Designing a minibinder against a GIY-YIG nuclease superfamily protein

The chemical problem at this site is to cover exposed aromatic and aliphatic side chains while accommodating the charged groups around them. Burying a greasy surface is usually favorable, but burying a charge or a backbone amide without a partner is costly. The target is a GIY-YIG nuclease superfamily protein, possibly just one domain of it, from an unclassified Candidatus Omnitrophota organism.

Target sequence: MKKIKRKACFHVYILQCKNGTYYTGFTNDLKRRFKEHSTGRGARFLRGKGPFKLVYAKRYAYFLSAMRAERDVKKMSRKQKERLVAEHGNQSGMRLKG

Starting binder, a 90-residue helical design: LKEFLKKLKKKKKSSLKDAIKEVLKIIKEQAKKKGLKEYQKFDEEDIESFFKSYLEDTGNDYTNEKTANKKLYKFAELIFFDIDEEKKEQ

Predicted structure:
Amino acid sequence: MKKIKRKACFHVYILQCKNGTYYTGFTNDLKRRFKEHSTGRGARFLRGKGPFKLVYAKRYAYFLSAMRAERDVKKMSRKQKERLVAEHGNQSGMRLKG
Amino acid sequence: LKEFLKKLKKKKKSSLKDAIKEVLKIIKEQAKKKGLKEYQKFDEEDIESFFKSYLEDTGNDYTNEKTANKKLYKFAELIFFDIDEEKKEQ
Repeated sequence: MKKIKRKACFHVYILQCKNGTYYTGFTNDLKRRFKEHSTGRGARFLRGKGPFKLVYAKRYAYFLSAMRAERDVKKMSRKQKERLVAEHGNQSGMRLKG
Repeated sequence: LKEFLKKLKKKKKSSLKDAIKEVLKIIKEQAKKKGLKEYQKFDEEDIESFFKSYLEDTGNDYTNEKTANKKLYKFAELIFFDIDEEKKEQ
């Protein structure tokens, strides 16, 4: 029996709301979760705060690695999150509209 | 691993807090066996926070205890698969 290999792809991400507020989240499917947030089927307190911009995303192969990272990002101050976005946003070019 | 999941199912009458304690205990036992020191440092607050994030991604709420209990076993399965597959990177 070969070991079970999951093509697990976890993301910790930051959305910027229309009013500039940041939202930190975790997902196993970034496109699905962004669509859910953008269509009002995601997090409750994001309702009415769109459109959203994906300003940060980092991929993790392991569930626990992603969970620790999300906890750490959620604890960051706004200034710390802005620094994080600046360092990675310049590299990604990743722009999801909705 | 599946034996651990069966034990969690047998304790289904316990509170969600008690179930989280059991998951943490098993994580520490498995992490110790594999020498994964960073996983041994988790506490109950960490596991509860991780579970809340997991539930949120699937559109669920931690305060809905019936739904949360259904998801707890899958959450534990994800963690145990990671510990089982994790190789120590230097």

On the target, F63, L64 and M67 form a helical hydrophobic patch beside Y62, with R68, E70, R71 and K74 following along the helix. Nearby are a strand carrying Y23 to F26 and a helical stretch with R33 and E36.

Every structure and binding outcome here is computed, and nothing has been measured. All changes are in the binder, and each variant is built on and compared with the incumbent, the best design up to that point.

1. The predicted outcome of D57T with L78I is a loss of binding. Binder D57, in helix 4, lies against target F26, hydrogen-bonds to T27 and the N28 backbone, and forms a salt bridge with R32. Binder L78, in helix 5, touches target F63. Both replacements are beta-branched, which helices tend to dislike, but the variant cannot be placed reliably and neither change can be singled out.

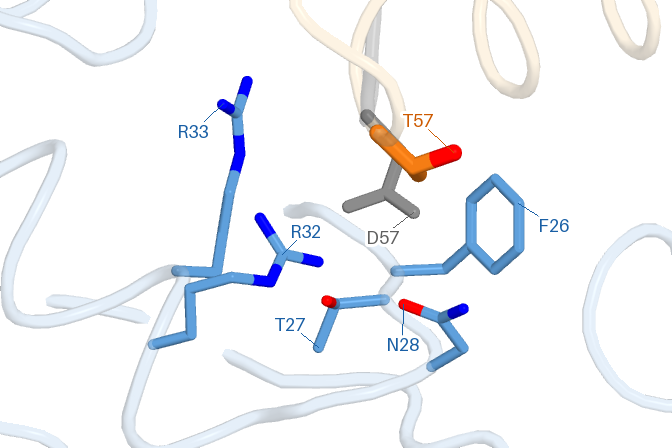
D57T near target F26, T27, N28 and R32, with the old side chain in gray, the new one in orange and target residues in blue. In every panel, a dashed line is a polar contact in that particular model; the text counts only contacts that most of the models share.

2. With Y39Q, F50L and F75Y, binding is expected to decrease. Binder F50, in helix 4, spans target L64, M67, R68 and R71, whereas leucine reaches M67, E70 and R71. In helix 3, Q39 gives up the tyrosine's contact with target L64, while Y75 in helix 5 keeps target F63 and adds M67. Poorer coverage of L64 is a plausible cost, as is the lost salt bridge from binder E38 to target R68.

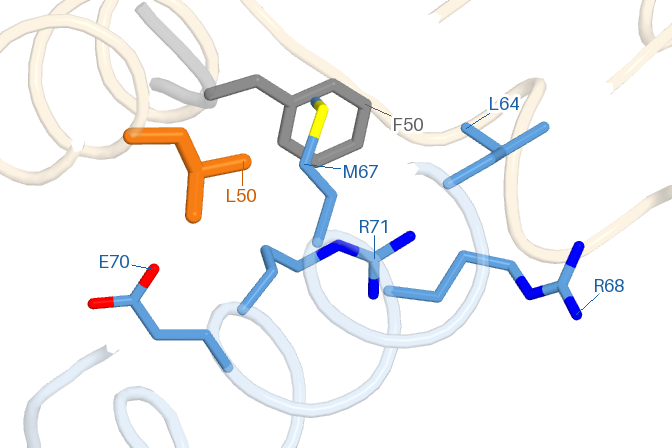
F50L with target L64, M67, R68, E70 and R71.

3. The binder is altered by D57A alone, and its predicted grip loosens. Alanine still touches target F26 and keeps a backbone hydrogen bond to R32, but the salt bridge and the bonds to T27 and N28 disappear. This suggests that a polar side chain at 57 contributes something that simple contact cannot replace.

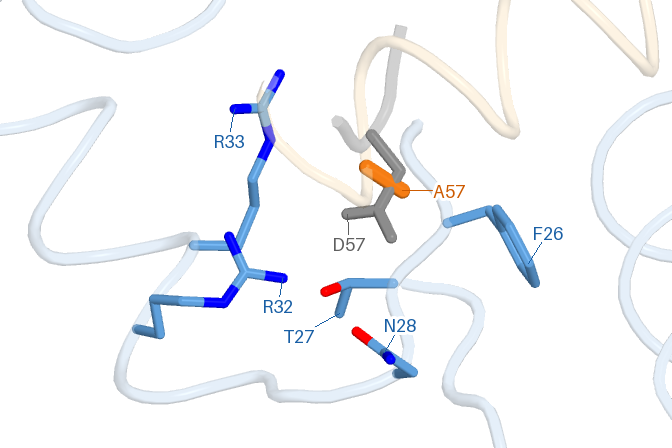
D57A with target F26, T27, N28 and R32.

4. For E38I, D57R and F75L together, the predicted result is a large loss. No dependable complex emerges, so only the old contacts offer clues. The changes remove the acids that pair with target R68 and R32 and take an aromatic ring away from target F63. Any of these could matter.

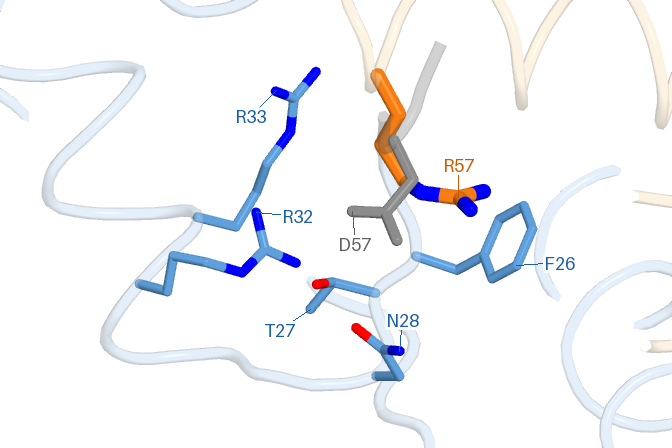
D57R with target F26, T27, N28 and R32.

5. With E85F, binding is expected to stay about level. The glutamate in helix 5 only grazes target Y62, and phenylalanine settles against it. An extra aromatic contact at this edge apparently buys little, and the starting design remains the incumbent.

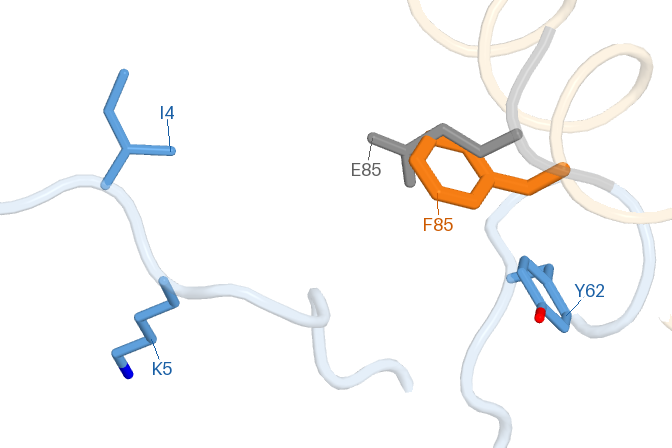
E85F with target I4, K5 and Y62.

6. Introducing K7E and D57N loosens the modelled grip. Position 7, in helix 1, has no lasting target contact either way. N57 touches target F26 and hydrogen-bonds to its backbone, but gives up the aspartate's links to T27, N28 and R32. That trade seems unfavorable in this setting, although an indirect effect of K7E cannot be excluded.

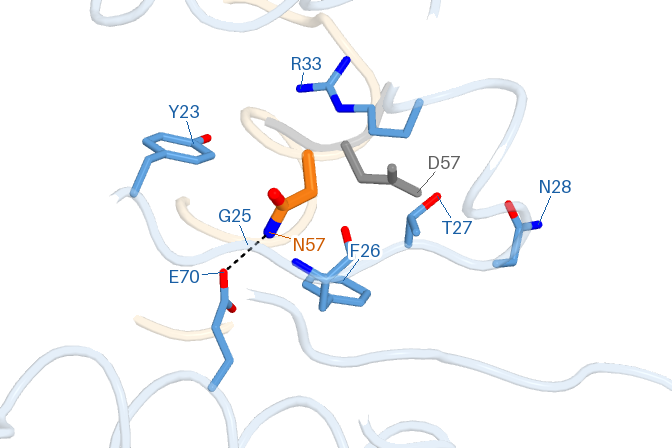
D57N with target F26, T27, N28, R33 and E70.

7. The outcome of S53R with L78N is a predicted loss. Binder S53, in helix 4, touches target M67 and hydrogen-bonds to E70. Arginine forms a salt bridge with E70 and reaches the target's T24 backbone and F26, but comes close to the positive K74. N78 still touches target F63. Binder D57 loses contact with F26, so the arginine may be competing with its neighbor for space.

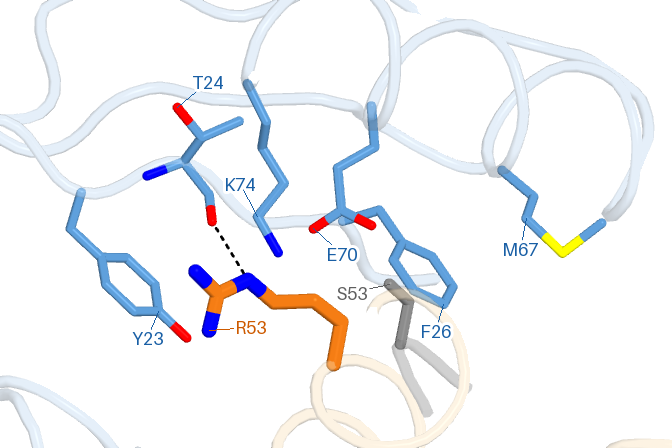
S53R with target T24, F26, M67, E70 and K74.

8. With F50E, L78V and F81Y, binding is expected to fall sharply. The variant has no trustworthy docked position. Putting a carboxylate where F50 covers target L64 and M67 is the obvious chemical suspect. However, the contacts of binder L78 with target F63 and binder F81 with target R6 are also at stake.

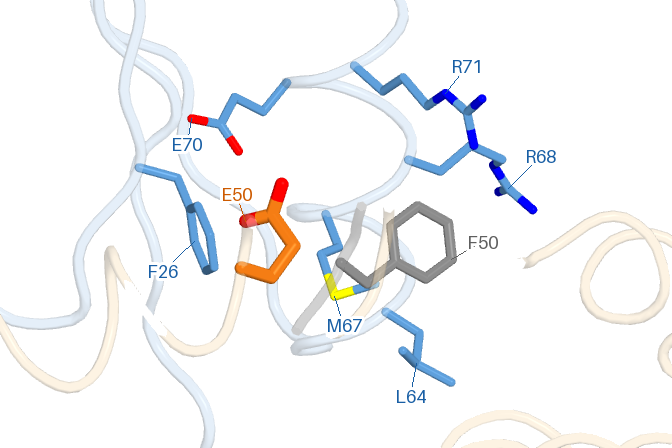
F50E with target L64, M67, R68 and R71.

9. The binder takes S53Y, E56W and E86F, and its predicted grip loosens greatly. Large rings replace the side chains that hydrogen-bond to target E70 and Y23, along with a loop glutamate beside target Y62. Crowding in a polar region is a reasonable guess, but the placement is too uncertain to confirm it.

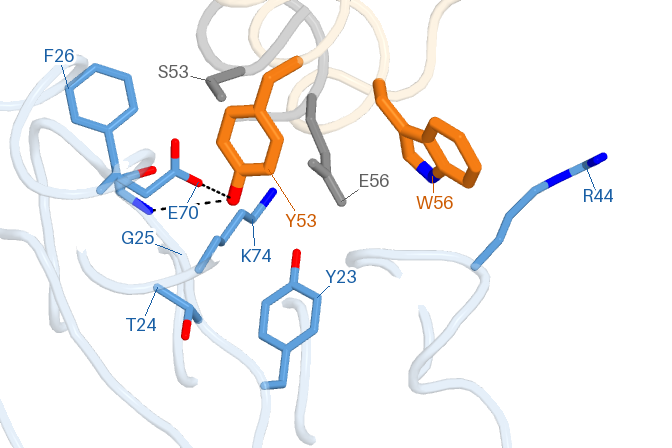
S53Y and E56W with target Y23, F26, E70 and K74.

10. The predicted outcome of F42L, S53R and D57N is an improvement, making this variant the incumbent. In the binder loop, L42 keeps target L64 but lets go of R68. R53 pairs with target E70 and bonds to the T24 backbone. N57 bonds to the target's F26 backbone and now also to E70, while its own backbone bonds to R33.

S53R and D57N each appeared in a losing variant earlier. Together they may work as a network around target E70, with the neutral amide tolerating an acidic partner that aspartate would repel. F42L arrives with them, so the credit remains shared.

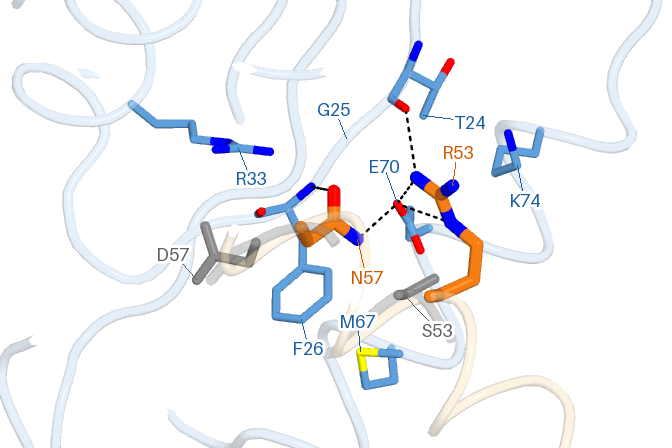
D57N and S53R with target T24, F26, R33, E70 and K74.

11. With F50Y and D61T, binding is expected to drop steeply. Tyrosine touches the same target residues as F50, while threonine removes the salt bridge from binder loop residue D61 to target R44. Binder N57 also loses its bond to target E70. The missing polar links or a poorly accommodated hydroxyl could be responsible.

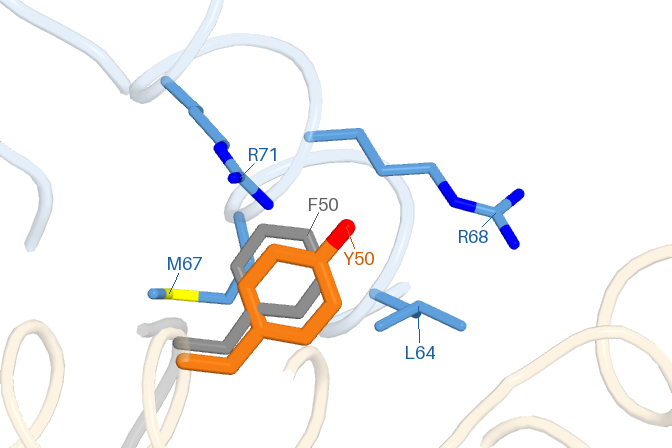
F50Y with target L64, M67, R68 and R71.

12. The binder is altered by G59D and L78N. Its predicted grip tightens, and both changes carry forward. The loop glycine only brushes target R33, whereas D59 forms a salt bridge with it and touches G42, despite the nearby acidic E36. N78 remains against target F63, and binder E38 loses its bonds to target R68. The new salt bridge is the likelier source of the gain, though it is never tested alone.

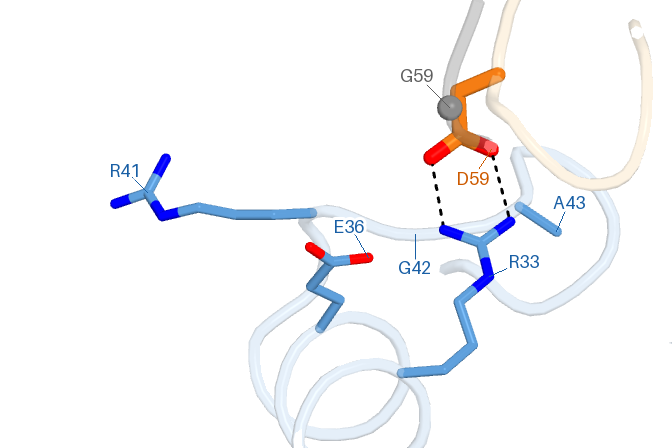
G59D with target R33, E36 and G42.

13. For D82E with E86K, the predicted outcome is essentially no change, so the incumbent stays. Like the aspartate in helix 5, E82 lies against target Y62 and F63 and hydrogen-bonds to the backbone of F63 and L64. K86 keeps the contact with Y62. A few contacts appear elsewhere, including a bond from binder S49 to target R71, without a clear benefit.

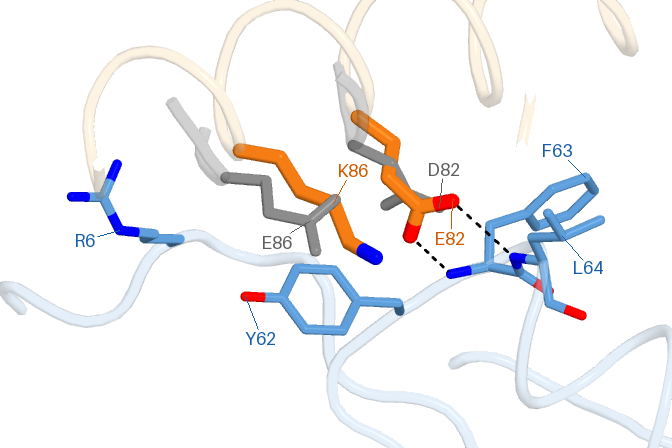
D82E and E86K with target R6, Y62, F63 and L64.

14. With E38D and F75L, binding is expected to decrease greatly, and no reliable complex is found. Binder E38 hardly reaches target R68 in the incumbent, so suspicion falls more on removing the F75 ring from target F63. F75L is also in variant 4, although it has company both times.

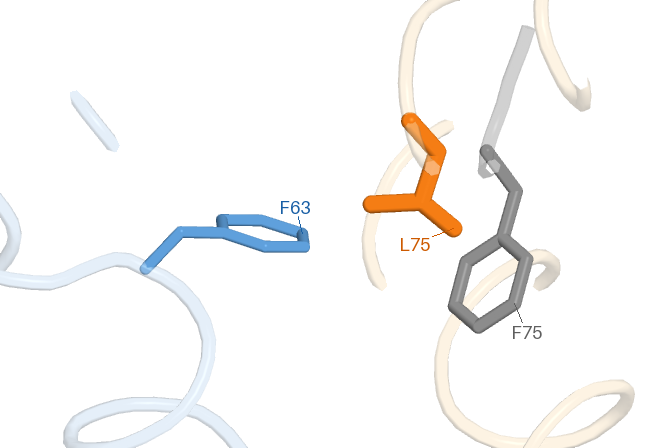
F75L beside target F63.

15. Making Y54L and N57Y loosens the predicted grip a great deal. The first removes a helix 4 ring from target F63, and the second replaces the amide that links the target's F26 backbone and E70. With the binding arrangement unresolved, the two costs cannot be separated.

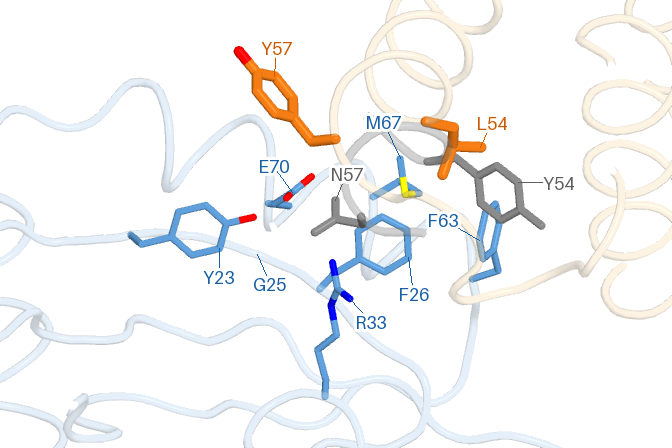
N57Y and Y54L laid onto the earlier design's pose, with target F26, R33, F63 and E70.

16. The outcome of N57R with F81L is a large predicted loss. R57 still touches target F26 and keeps the backbone bond to R33, but the amide's bonds to the F26 backbone and E70 are gone. Position 81 shifts from target K7 to I4. Binder E38 regains its salt bridge with target R68, yet that does not rescue the variant. Arginine is probably too long for the bonding geometry at 57.

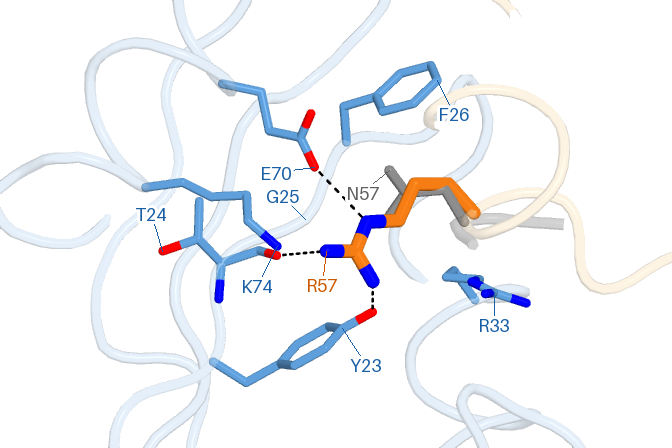
N57R with target F26, R33, E70 and K74.

17. With R53K and F75Y, binding is expected to fall far below the incumbent's. Lysine keeps the charge facing target E70 but lacks arginine's broad hydrogen-bonding head, and tyrosine adds a hydroxyl near target F63. Both look conservative, yet the variant finds no convincing fit, leaving the cause open.

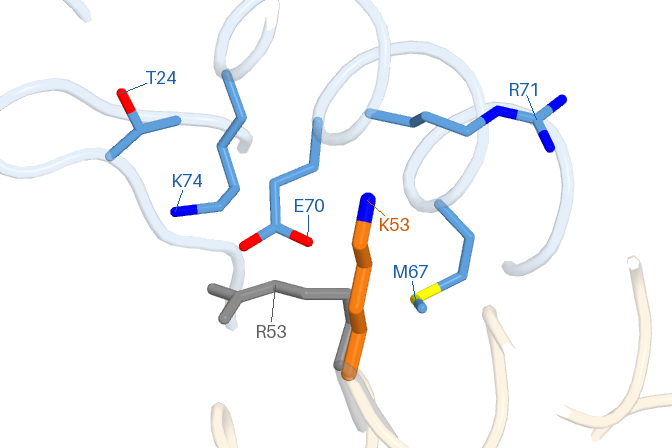
R53K laid onto the earlier design's pose, with target T24, E70 and K74.

18. The binder is altered by E86K alone. Its predicted grip tightens, and this becomes the incumbent. Both side chains rest against target Y62, so the contacts do not explain the gain. Since the same change is neutral alongside D82E in variant 13, the longer acid at 82 may have offset it there.

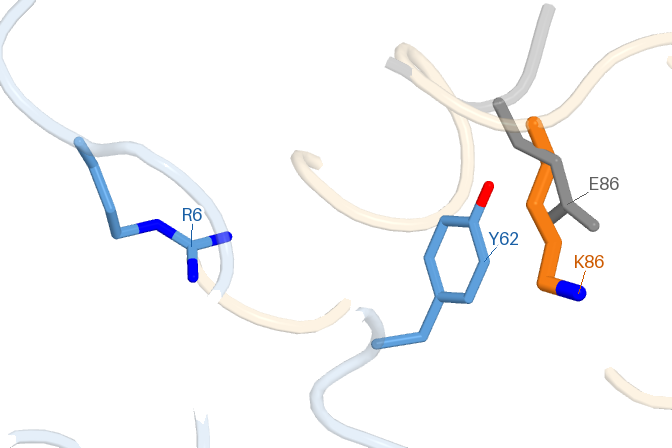
E86K with target R6 and Y62.

19. For I26V with E89K, predicted binding is about unchanged, and neither is kept. Binder position 26, in helix 2, and position 89, near the C terminus, make no persistent target contact before or after, which fits the flat result.

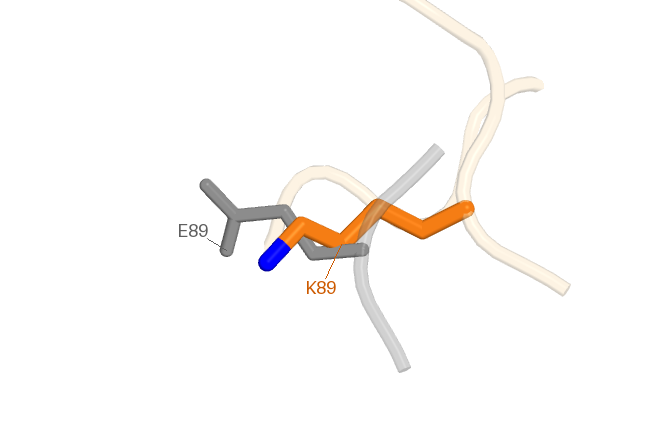
E89K, with no target residue close enough to draw.

The best design is variant 18, which carries F42L, S53R, D57N, G59D, L78N and E86K. It is predicted to bind far better than the start, and its interface is modelled with confidence.

Final sequence: LKEFLKKLKKKKKSSLKDAIKEVLKIIKEQAKKKGLKEYQKLDEEDIESFFKRYLENTDNDYTNEKTANKKLYKFAENIFFDIDEKKKEQ

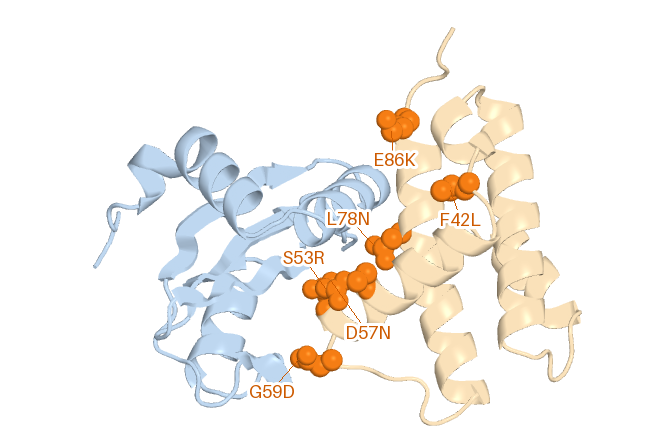
The whole final complex, with the target in pale blue, the binder in pale orange and the side chains that differ from the start as orange spheres.

The predictions favor a binder that keeps the target's hydrophobic patch covered. Binder F50 spans target L64, M67, R68 and R71, binder Y39 and L42 cover L64, and binder Y54, F75 and I79 gather around F63. Every variant replacing F50, Y54 or F75 fares worse, though always with other changes, so retaining those rings is the cautious choice. Position 78 tolerates a polar asparagine.

Around the patch, the predictions favor closely matched polar groups. Binder R53 and N57 share target E70, with N57 also bonding to the F26 backbone. Binder D59 pairs with target R33, D46 pairs with target R71, and D82 bonds to the backbone of target F63 and L64. Lysine is preferred over glutamate at binder position 86, beside target Y62.

The models argue against stripping the polar group from binder position 57 and, less directly, against bulky residues there, large rings at 53 and 56, or a charge at 50. They also favor judging neighboring changes together, since R53 and N57 appear in an improved design only as a pair.